Mutating a minibinder against a GNAT family acetyltransferase

The target is a GNAT family N-acetyltransferase from Limosilactobacillus fermentum.

Target sequence: MLEESFNDLFIGAFDDDGTLLGAGILTKGEDPDYPSEAWKIPATDDQIAILHLLAVGPAARGKGVASGLLAQLKQVAKEVGAIVIHLDVIDGTPPADALYQKNGYQLAKRVVIDYEDVGRQEANLYELKL

Starting binder: GLTEEEKRKVRELEEELKRRFGVEAVANDRYGYLRIHPPPDVDVEKDEEAAEVAKKLMKIVYKNKEIYFLKNGKYYKPTPEEIIRMDLMLQ

In silico complex, binder last:
């Protein structure tokens, strides 16, 4: 059972043989670097889940693992009381925009975010209504 | 977040992994996760000494995190060894 007040949840997906195929990191609570006016779906901090990282291993290529992880993360977000998932896609990453769009995420706004570790980056902010 | 003393210990453990095993470990202080990038000829899961240093690093980085894995629709608390597998994948 998940606790309603969890701060971080790391999710792995495994094949039938027990091999880890992918992982995602979901947290509850808004990212303070995201401009609050960017979002089209109204939500309070405790209604927001953030997807920080989605990784798919090379053995999982072509098996729909990324979309499967996103479906599982959507369900997890609902179970912990979120009504929306927020994420960003920064420029120069692999073509993640198409993956999120295919899985129902909608572009909320293109912004500049001043990340502590990498400085100012242009990013697409996506949201998914749960 | 990590205190300055904890950040110093994290850097020491990252350097130890690199020096002793050639393993690059990168801690993300903001969201509290760890990535581990071994060279091709090193298997952190099978090298007990490398795994022990990685576990010390994980203990600091994940000290305030609740980590669950989802398998067959059920949540469970992973072992440190299972968390290492995740750290290796988060490249």
């Amino acid at each position: 059972m998940l606790e309603e007040s969890f701060n971080d949840l790391f999710i792995g997906a495994f094949d039938d043989d027990g091999t880890l195929l992918g992982a995602g990191i979901l947290t509850k609570g808004e990212d303070p670097d995201y401009p609050s006016e960017a979002w089209k779906i109204p939500a309070t901090d405790d209604q927001i889940a953030i997807l920080h990282l989605l990784a798919v291993g090379p053995a999982a290529r072509g098996k729909g693992v990324a979309s499967g992880l996103l479906a599982q993360l959507k369900q997890v977000a609902k179970e912990v009381g979120a009504i929306v998932i927020h994420l960003d896609v920064i420029d120069g990453t692999p073509p993640a925009d198409a993956l999120y769009q295919k899985n129902g995420y909608q572009l909320a706004k293109r912004v500049v975010i001043d990340y502590e570790d990498v400085g100012r980056q242009e990013a697409n902010l996506y949201e998914l209504k749960l | 977040g990590l205190t300055e003393e904890e950040k110093r210990k994290v850097r020491e453990l990252e350097e130890e992994l690199k020096r002793r095993f050639g393993v690059e470990a990168v801690a993300n202080d903001r969201y509290g996760y760890l990535r581990i990038h071994p060279p091709p000829d090193v298997d952190v899961e099978k090298d007990e000494e490398a795994a022990e240093v990685a576990k010390k690093l994980m203990k600091i980085v994940y000290k305030n995190k609740e980590i669950y894995f989802l398998k067959n629709g059920k949540y469970y608390k992973p072992t440190p060894e299972e968390i290492i597998r995740m750290d290796l994948m988060l490249q």

All structures and binding changes described here are computational predictions, not experimental observations.

The first step combines R30L, in a binder loop, with F69L, in its third strand, and the modelled interaction gets weaker. Arg30 forms salt bridges with the target's Asp31 and Asp33, while Phe69 rests against the target's Phe14. The variant cannot be placed reliably on the target. Losing either the charge or the ring could be responsible, and the starting design remains the template.

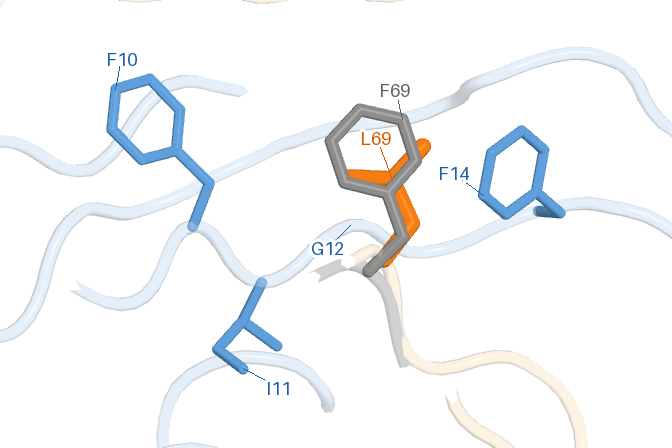
F69L near the target's Phe10, Gly12 and Phe14, with the old side chain in gray, the new one in orange and target residues in blue. Each close-up shows one of several predicted models, with close polar atoms joined by dashes; the text counts only contacts that most of the models share.

Next come the loop mutations N64D and K65T, which are predicted to be tolerated, with no clear gain. Asn64 has no steady partner, and Asp64 only grazes the target's Asn7 and Asp8. Thr65 gives up the lysine's salt bridge to Asp8 but stays against that residue and also meets the target's Phe10. The binder's Glu66 gains a backbone hydrogen bond to Asp8 while coming near the like charge of the target's Glu3. Gains and losses may cancel, and the template is unchanged.

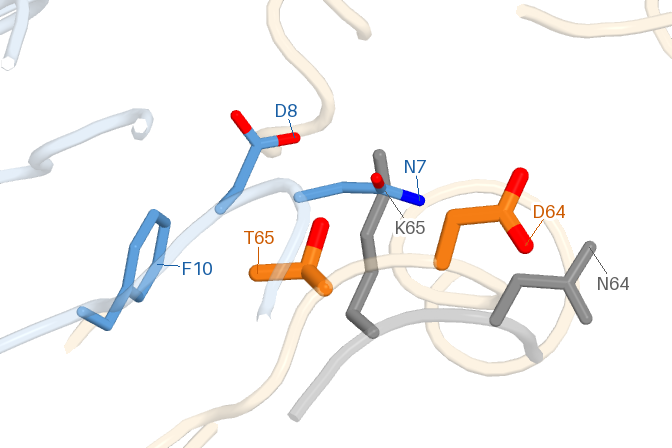
N64D and K65T beside the target's Asn7, Asp8 and Phe10.

With M89Q, in the binder's third helix, the modelled interaction gets much stronger. Met89 lies against the target's Leu20, Leu21 and Gly22. Glutamine lies against Thr19 and Leu20 and hydrogen bonds to the backbone of Gly18 and Leu20. A loop with available backbone groups plausibly suits an amide better than a greasy methionine. The binder also shifts: its Tyr33 trades the target's Leu53 for Leu54, and its Glu66 makes backbone hydrogen bonds with Asp8 and Phe10. Some of the benefit may come from this new seating. The variant becomes the template.

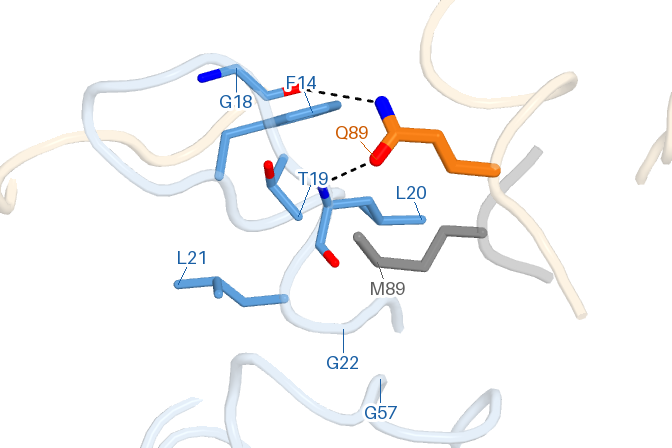
M89Q with the target's Gly18, Thr19, Leu20, Leu21 and Gly22.

Pairing K71H in the third strand with L90Y near the binder's C-terminus has a strongly negative predicted effect. In the template, Lys71 touches the target's Asp16 and hydrogen bonds to its backbone, and Leu90 sits against the target's Leu20 and Leu54. No dependable complex emerges for the variant. Histidine may lack the reach of lysine, or tyrosine may fit poorly between the leucines, so both mutations are left behind.

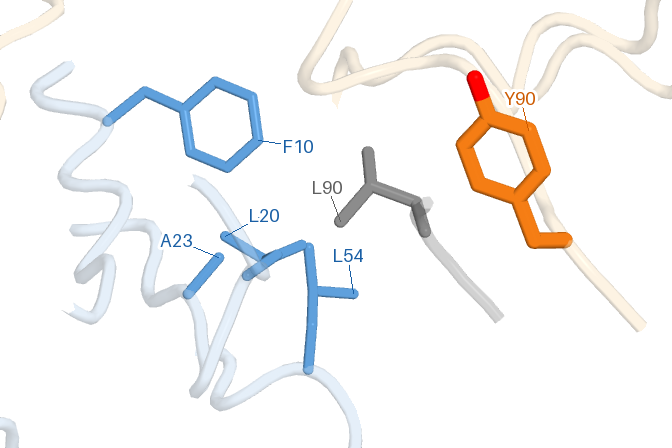
L90Y, laid onto the template's pose, among the target's Phe10, Leu20, Ala23 and Leu54.

K65P, in the loop leading into the third strand, is predicted to be very damaging. Lys65 now contacts the target's Asp8, Phe10 and Ile25, with a salt bridge to Asp8, whereas the proline variant has no well-defined position. Threonine was tolerated here alongside N64D, so the lost charge is an unlikely full explanation. More probably, proline's rigid ring disturbs the backbone just where it begins to pair with the target.

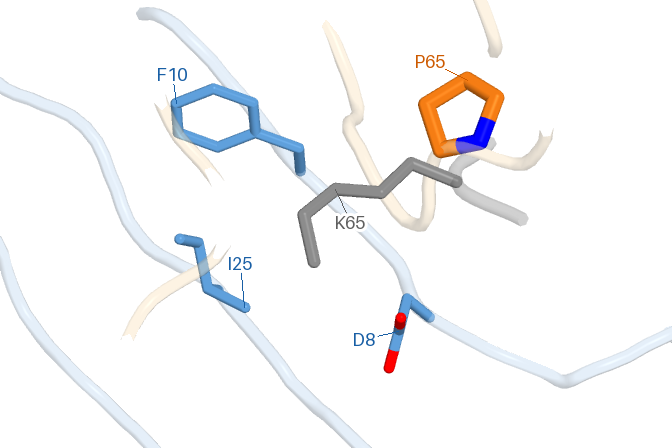
K65P, superimposed on the template's pose, by the target's Asp8, Phe10 and Ile25.

The modelled interaction also gets much weaker with Y75I, in the fourth strand, and M86F, in the third helix. Tyr75 spans the target's Leu2, Ile11 and Gln72 and hydrogen bonds to Gln72. Isoleucine, shorter and without a hydroxyl, retains only a touch on Gln72. Phe86 keeps the methionine's contacts with the target's Phe10, Phe14 and Leu20 and adds Ala23. The visible losses are at position 75, but a stiff ring at 86 could also strain the fit. Neither is kept.

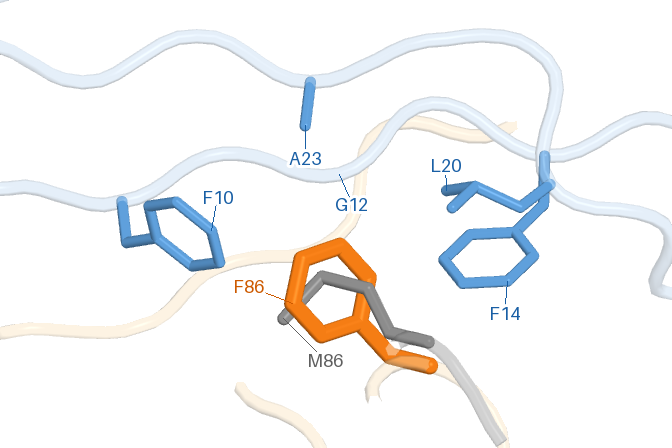
M86F among the target's Phe10, Gly12, Phe14, Leu20 and Ala23.

The next step is L90Q alone, and its predicted effect is strongly negative. Where leucine nestles against the target's Leu20 and Leu54, glutamine merely brushes them and Phe10. The same amide that helps at position 89 seems to face a different setting one residue along, a hydrophobic patch in which it finds no hydrogen bond partner. The template keeps Leu90.

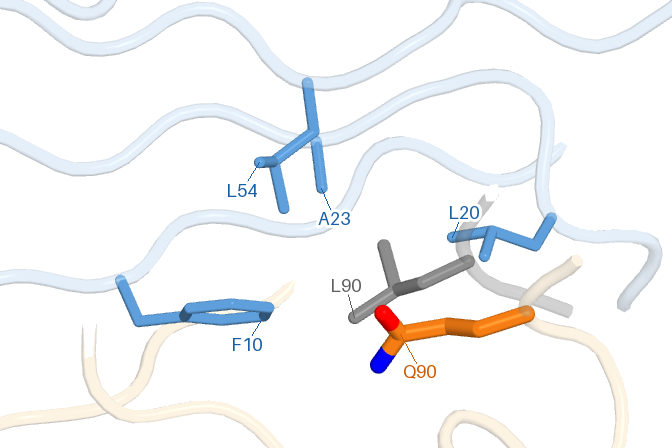
L90Q facing the target's Phe10, Leu20, Ala23 and Leu54.

F69I and K71A, both in the third strand, are together predicted to be highly damaging. They remove the ring that meets the target's Phe14 and the long side chain that reaches its Asp16, and the binder's placement becomes uncertain. Isoleucine offers no flat aromatic face, and alanine has no side-chain hydrogen bond donor. Either loss could matter, and the pair is dropped.

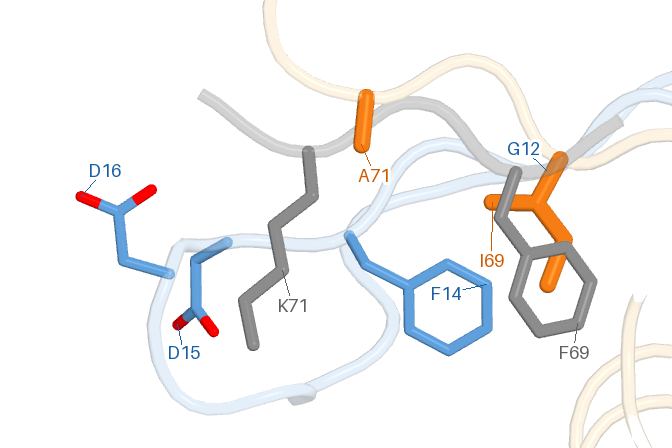
F69I and K71A alongside the target's Gly12, Phe14, Asp15 and Asp16.

Combining L70S in that strand with R85L in the third helix makes the modelled interaction far weaker. Leu70 makes backbone hydrogen bonds with the target's Gly12 and Phe14 and touches Ala13, while Arg85 only skims the target's Gly18. The variant yields no trustworthy arrangement. Serine could make the same backbone bonds, but it covers less surface and is less inclined to form a strand. That makes it a plausible cause, though R85L cannot be excluded. The template stays.

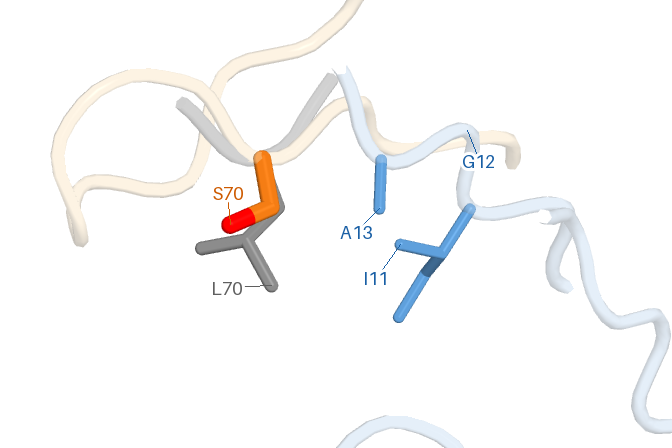
L70S, placed in the template's pose, next to the target's Ile11, Gly12 and Ala13.

For F69W with L70Y, the predicted effect is again strongly negative. The template's Phe69 meets the target's Phe14, and Leu70 lies by Ala13 while pairing with the target's backbone. With larger aromatics at both positions, the binder has no reliable docking position. Paired strands run close together, so the added bulk may hold them apart. Neither mutation carries forward.

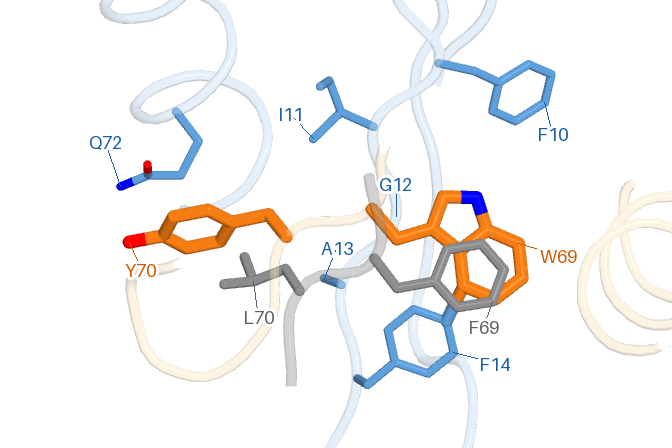
F69W and L70Y along the target's Phe10 to Phe14, with its Gln72 also shown.

I67W, earlier in the same strand, is predicted to be severely damaging. Ile67 touches the target's Phe10, and with tryptophan the complex cannot be modelled convincingly. The binder's Tyr33, Tyr62, Lys65 and Met86 already gather around that ring, so there is probably little room for a large indole. Isoleucine stays.

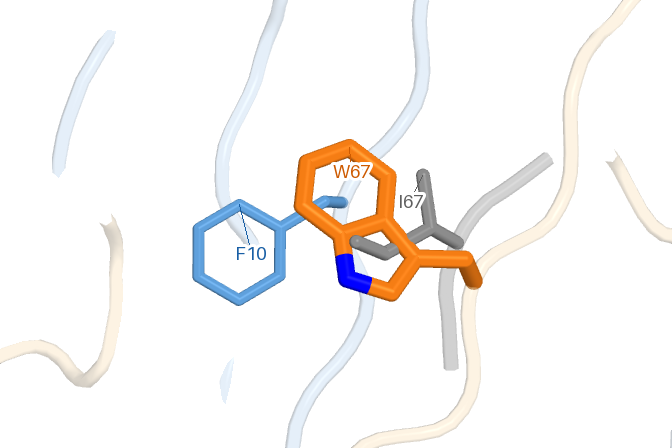
I67W next to the target's Phe10.

The loop mutations R30K and N64D leave the modelled interaction about as strong as before. Lys30 preserves the arginine's salt bridges to the target's Asp31 and Asp33, though it loses the close fit against Asp33 and Tyr115. Asp64 makes a backbone hydrogen bond to the target's Asp8, which Asn64 only brushes. This suggests that either positive side chain can serve the acidic loop. With no clear gain, the template is retained.

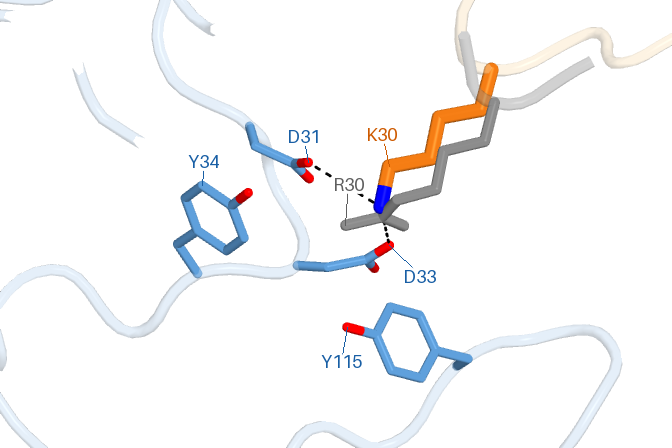
R30K with the target's Asp31, Asp33, Tyr34 and Tyr115.

K65T on its own is predicted to be tolerated, with essentially no change. Threonine keeps contact with the target's Asp8 and Phe10 but loses Ile25 and the salt bridge. Small rearrangements follow elsewhere: the binder's Tyr75 gains a hydrogen bond to the target's Glu79, and its Asn72 loses one to Asp16. The charge at 65 thus appears dispensable, which supports a backbone explanation for the proline result. Lys65 remains in the template.

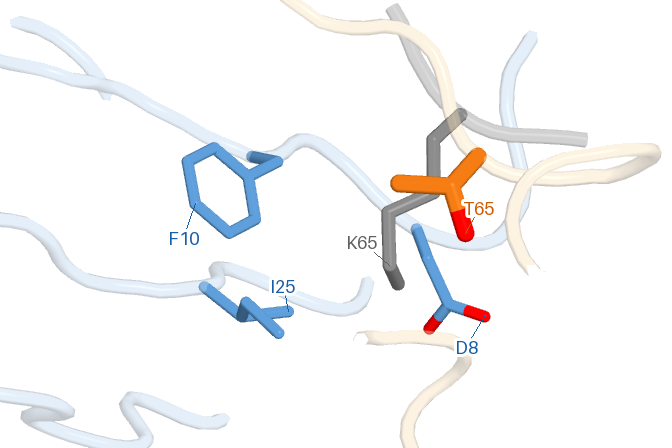
K65T by the target's Asp8, Phe10 and Ile25.

With Y62W, in the second helix, the modelled interaction gets weaker. Both rings touch the target's Phe10, so the direct contact explains little. However, the binder's Tyr33 loses its own contact with Phe10, and several contacts along the third and fourth strands are exchanged. The larger ring may nudge its neighbours out of place, and it is not adopted.

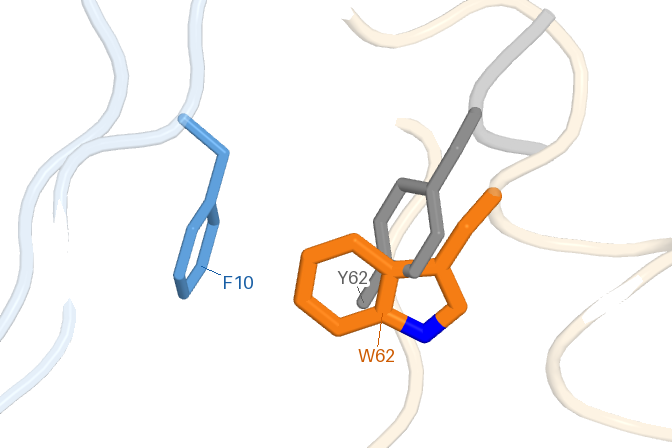
Y62W beside the target's Phe10.

The predicted effect of Y31S, in the loop that carries Arg30, is strongly negative. Tyr31 leans on the target's His52 and hydrogen bonds to its Asp88, while the serine variant has no settled placement. Serine also has a hydroxyl, but it probably cannot reach Asp88 and has no ring to lay against the histidine. Tyr31 is retained.

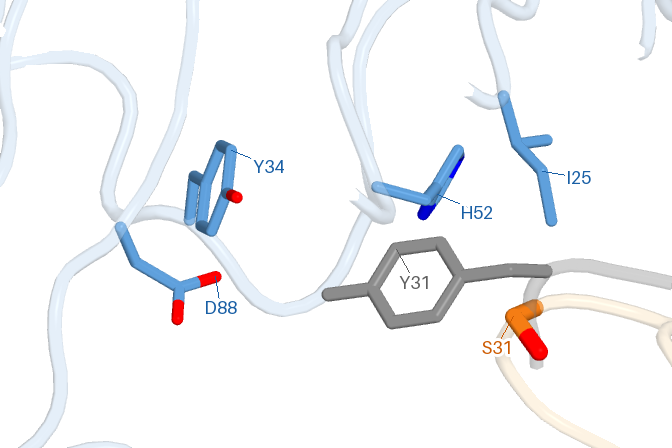
Y31S near the target's Ile25, Tyr34, His52 and Asp88.

Y31E together with N72F, in the loop after the third strand, makes the modelled interaction much weaker. Glu31 still touches the target's His52 and even hydrogen bonds to it, but the bond to Asp88 is gone, and a carboxylate is a poor neighbour for that acid. Phe72 trades the asparagine's hydrogen bond to the target's Asp16 for contact with Gly18. The binder's Tyr33 also loses the target's Phe10. Both mutations could contribute, and neither is kept.

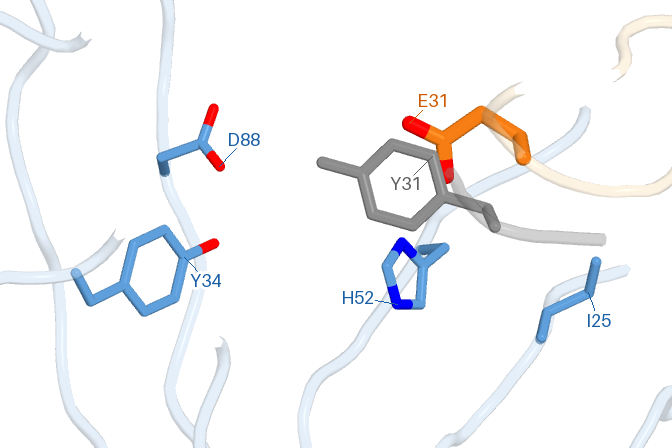
Y31E near the target's Ile25, Tyr34, His52 and Asp88.

N64D with E66T, at the start of the third strand, is predicted to be advantageous. Glu66 sits near the target's Glu3, a pairing of like charges. Threonine removes this, keeps the backbone hydrogen bonds to the target's Asp8 and Phe10, and adds contacts with Glu4 and Leu9. Elsewhere, the binder's Lys77 gains a salt bridge to Glu4 and its Gln91 meets the target's Val56. Asp64 only grazes Asp8 and brought no clear gain in earlier pairs, so the neutral, strand-friendly threonine is the likelier cause, although it is not tested alone. Both mutations enter the template.

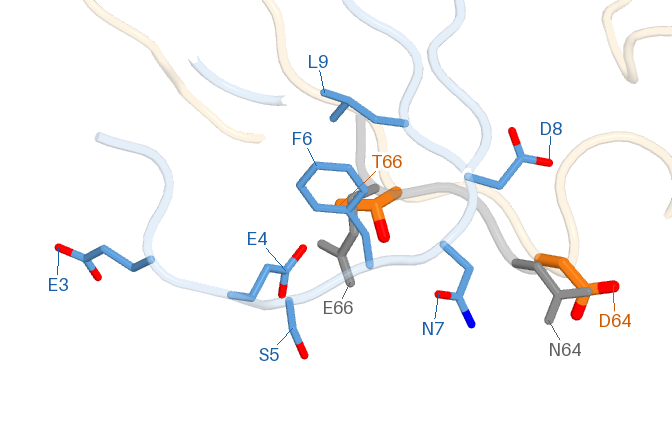
N64D and E66T along the target's stretch from Glu3 to Leu9.

F69Y, made on this new template, is predicted to be very damaging. Phe69 contacts the target's Gly12 and Phe14, but tyrosine keeps only Phe14. The binder's Lys65 also loses the target's Ile25, while its Tyr68 and Leu70 pick up Leu9 and Gln72. These modest changes do not fully explain so large an effect. The added hydroxyl may be unwelcome in a tight, nonpolar spot, and Phe69 stays.

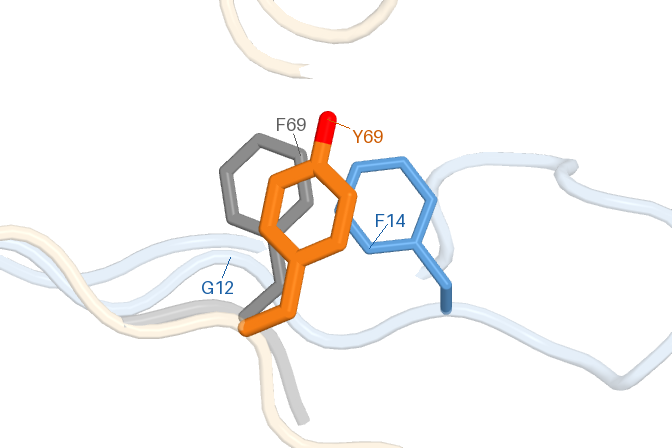
F69Y against the target's Gly12 and Phe14.

The best design overall carries N64D, E66T and M89Q, and its modelled interaction is much stronger than that of the starting binder.

Final binder: GLTEEEKRKVRELEEELKRRFGVEAVANDRYGYLRIHPPPDVDVEKDEEAAEVAKKLMKIVYKDKTIYFLKNGKYYKPTPEEIIRMDLQLQ

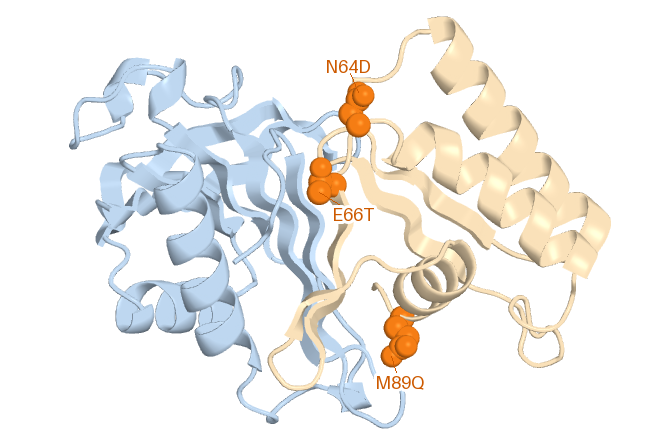
The final complex, with the target in pale blue, the binder in pale orange and the side chains that differ from the start as orange spheres.

For this target, the predictions favor a binder strand, residues 66 to 70, that pairs with the target's backbone from Asp8 to Phe14. Position 66 does best with neutral threonine near the target's Glu3 and Glu4, and position 69 with phenylalanine, since every variant replacing it fares worse. Around the target's Phe10, the preferred side chains are hydrophobic but not oversized, with tryptophan disfavored at both 62 and 67. Position 65 accepts lysine or threonine, but not proline.

Beyond the strand, the predictions favor glutamine at 89 to bond with the backbone of the target's Gly18 and Leu20, leucine at 90 against its Leu20 and Leu54, and tyrosine at 31 to span its His52 and Asp88. Evidence from paired mutations, which is less certain, supports a positive charge at 30 and keeping Leu70, Lys71, Asn72, Tyr75 and Met86. The changes to avoid are extra bulk at snug contacts, polar groups on hydrophobic patches and acids pointed at the target's own acids.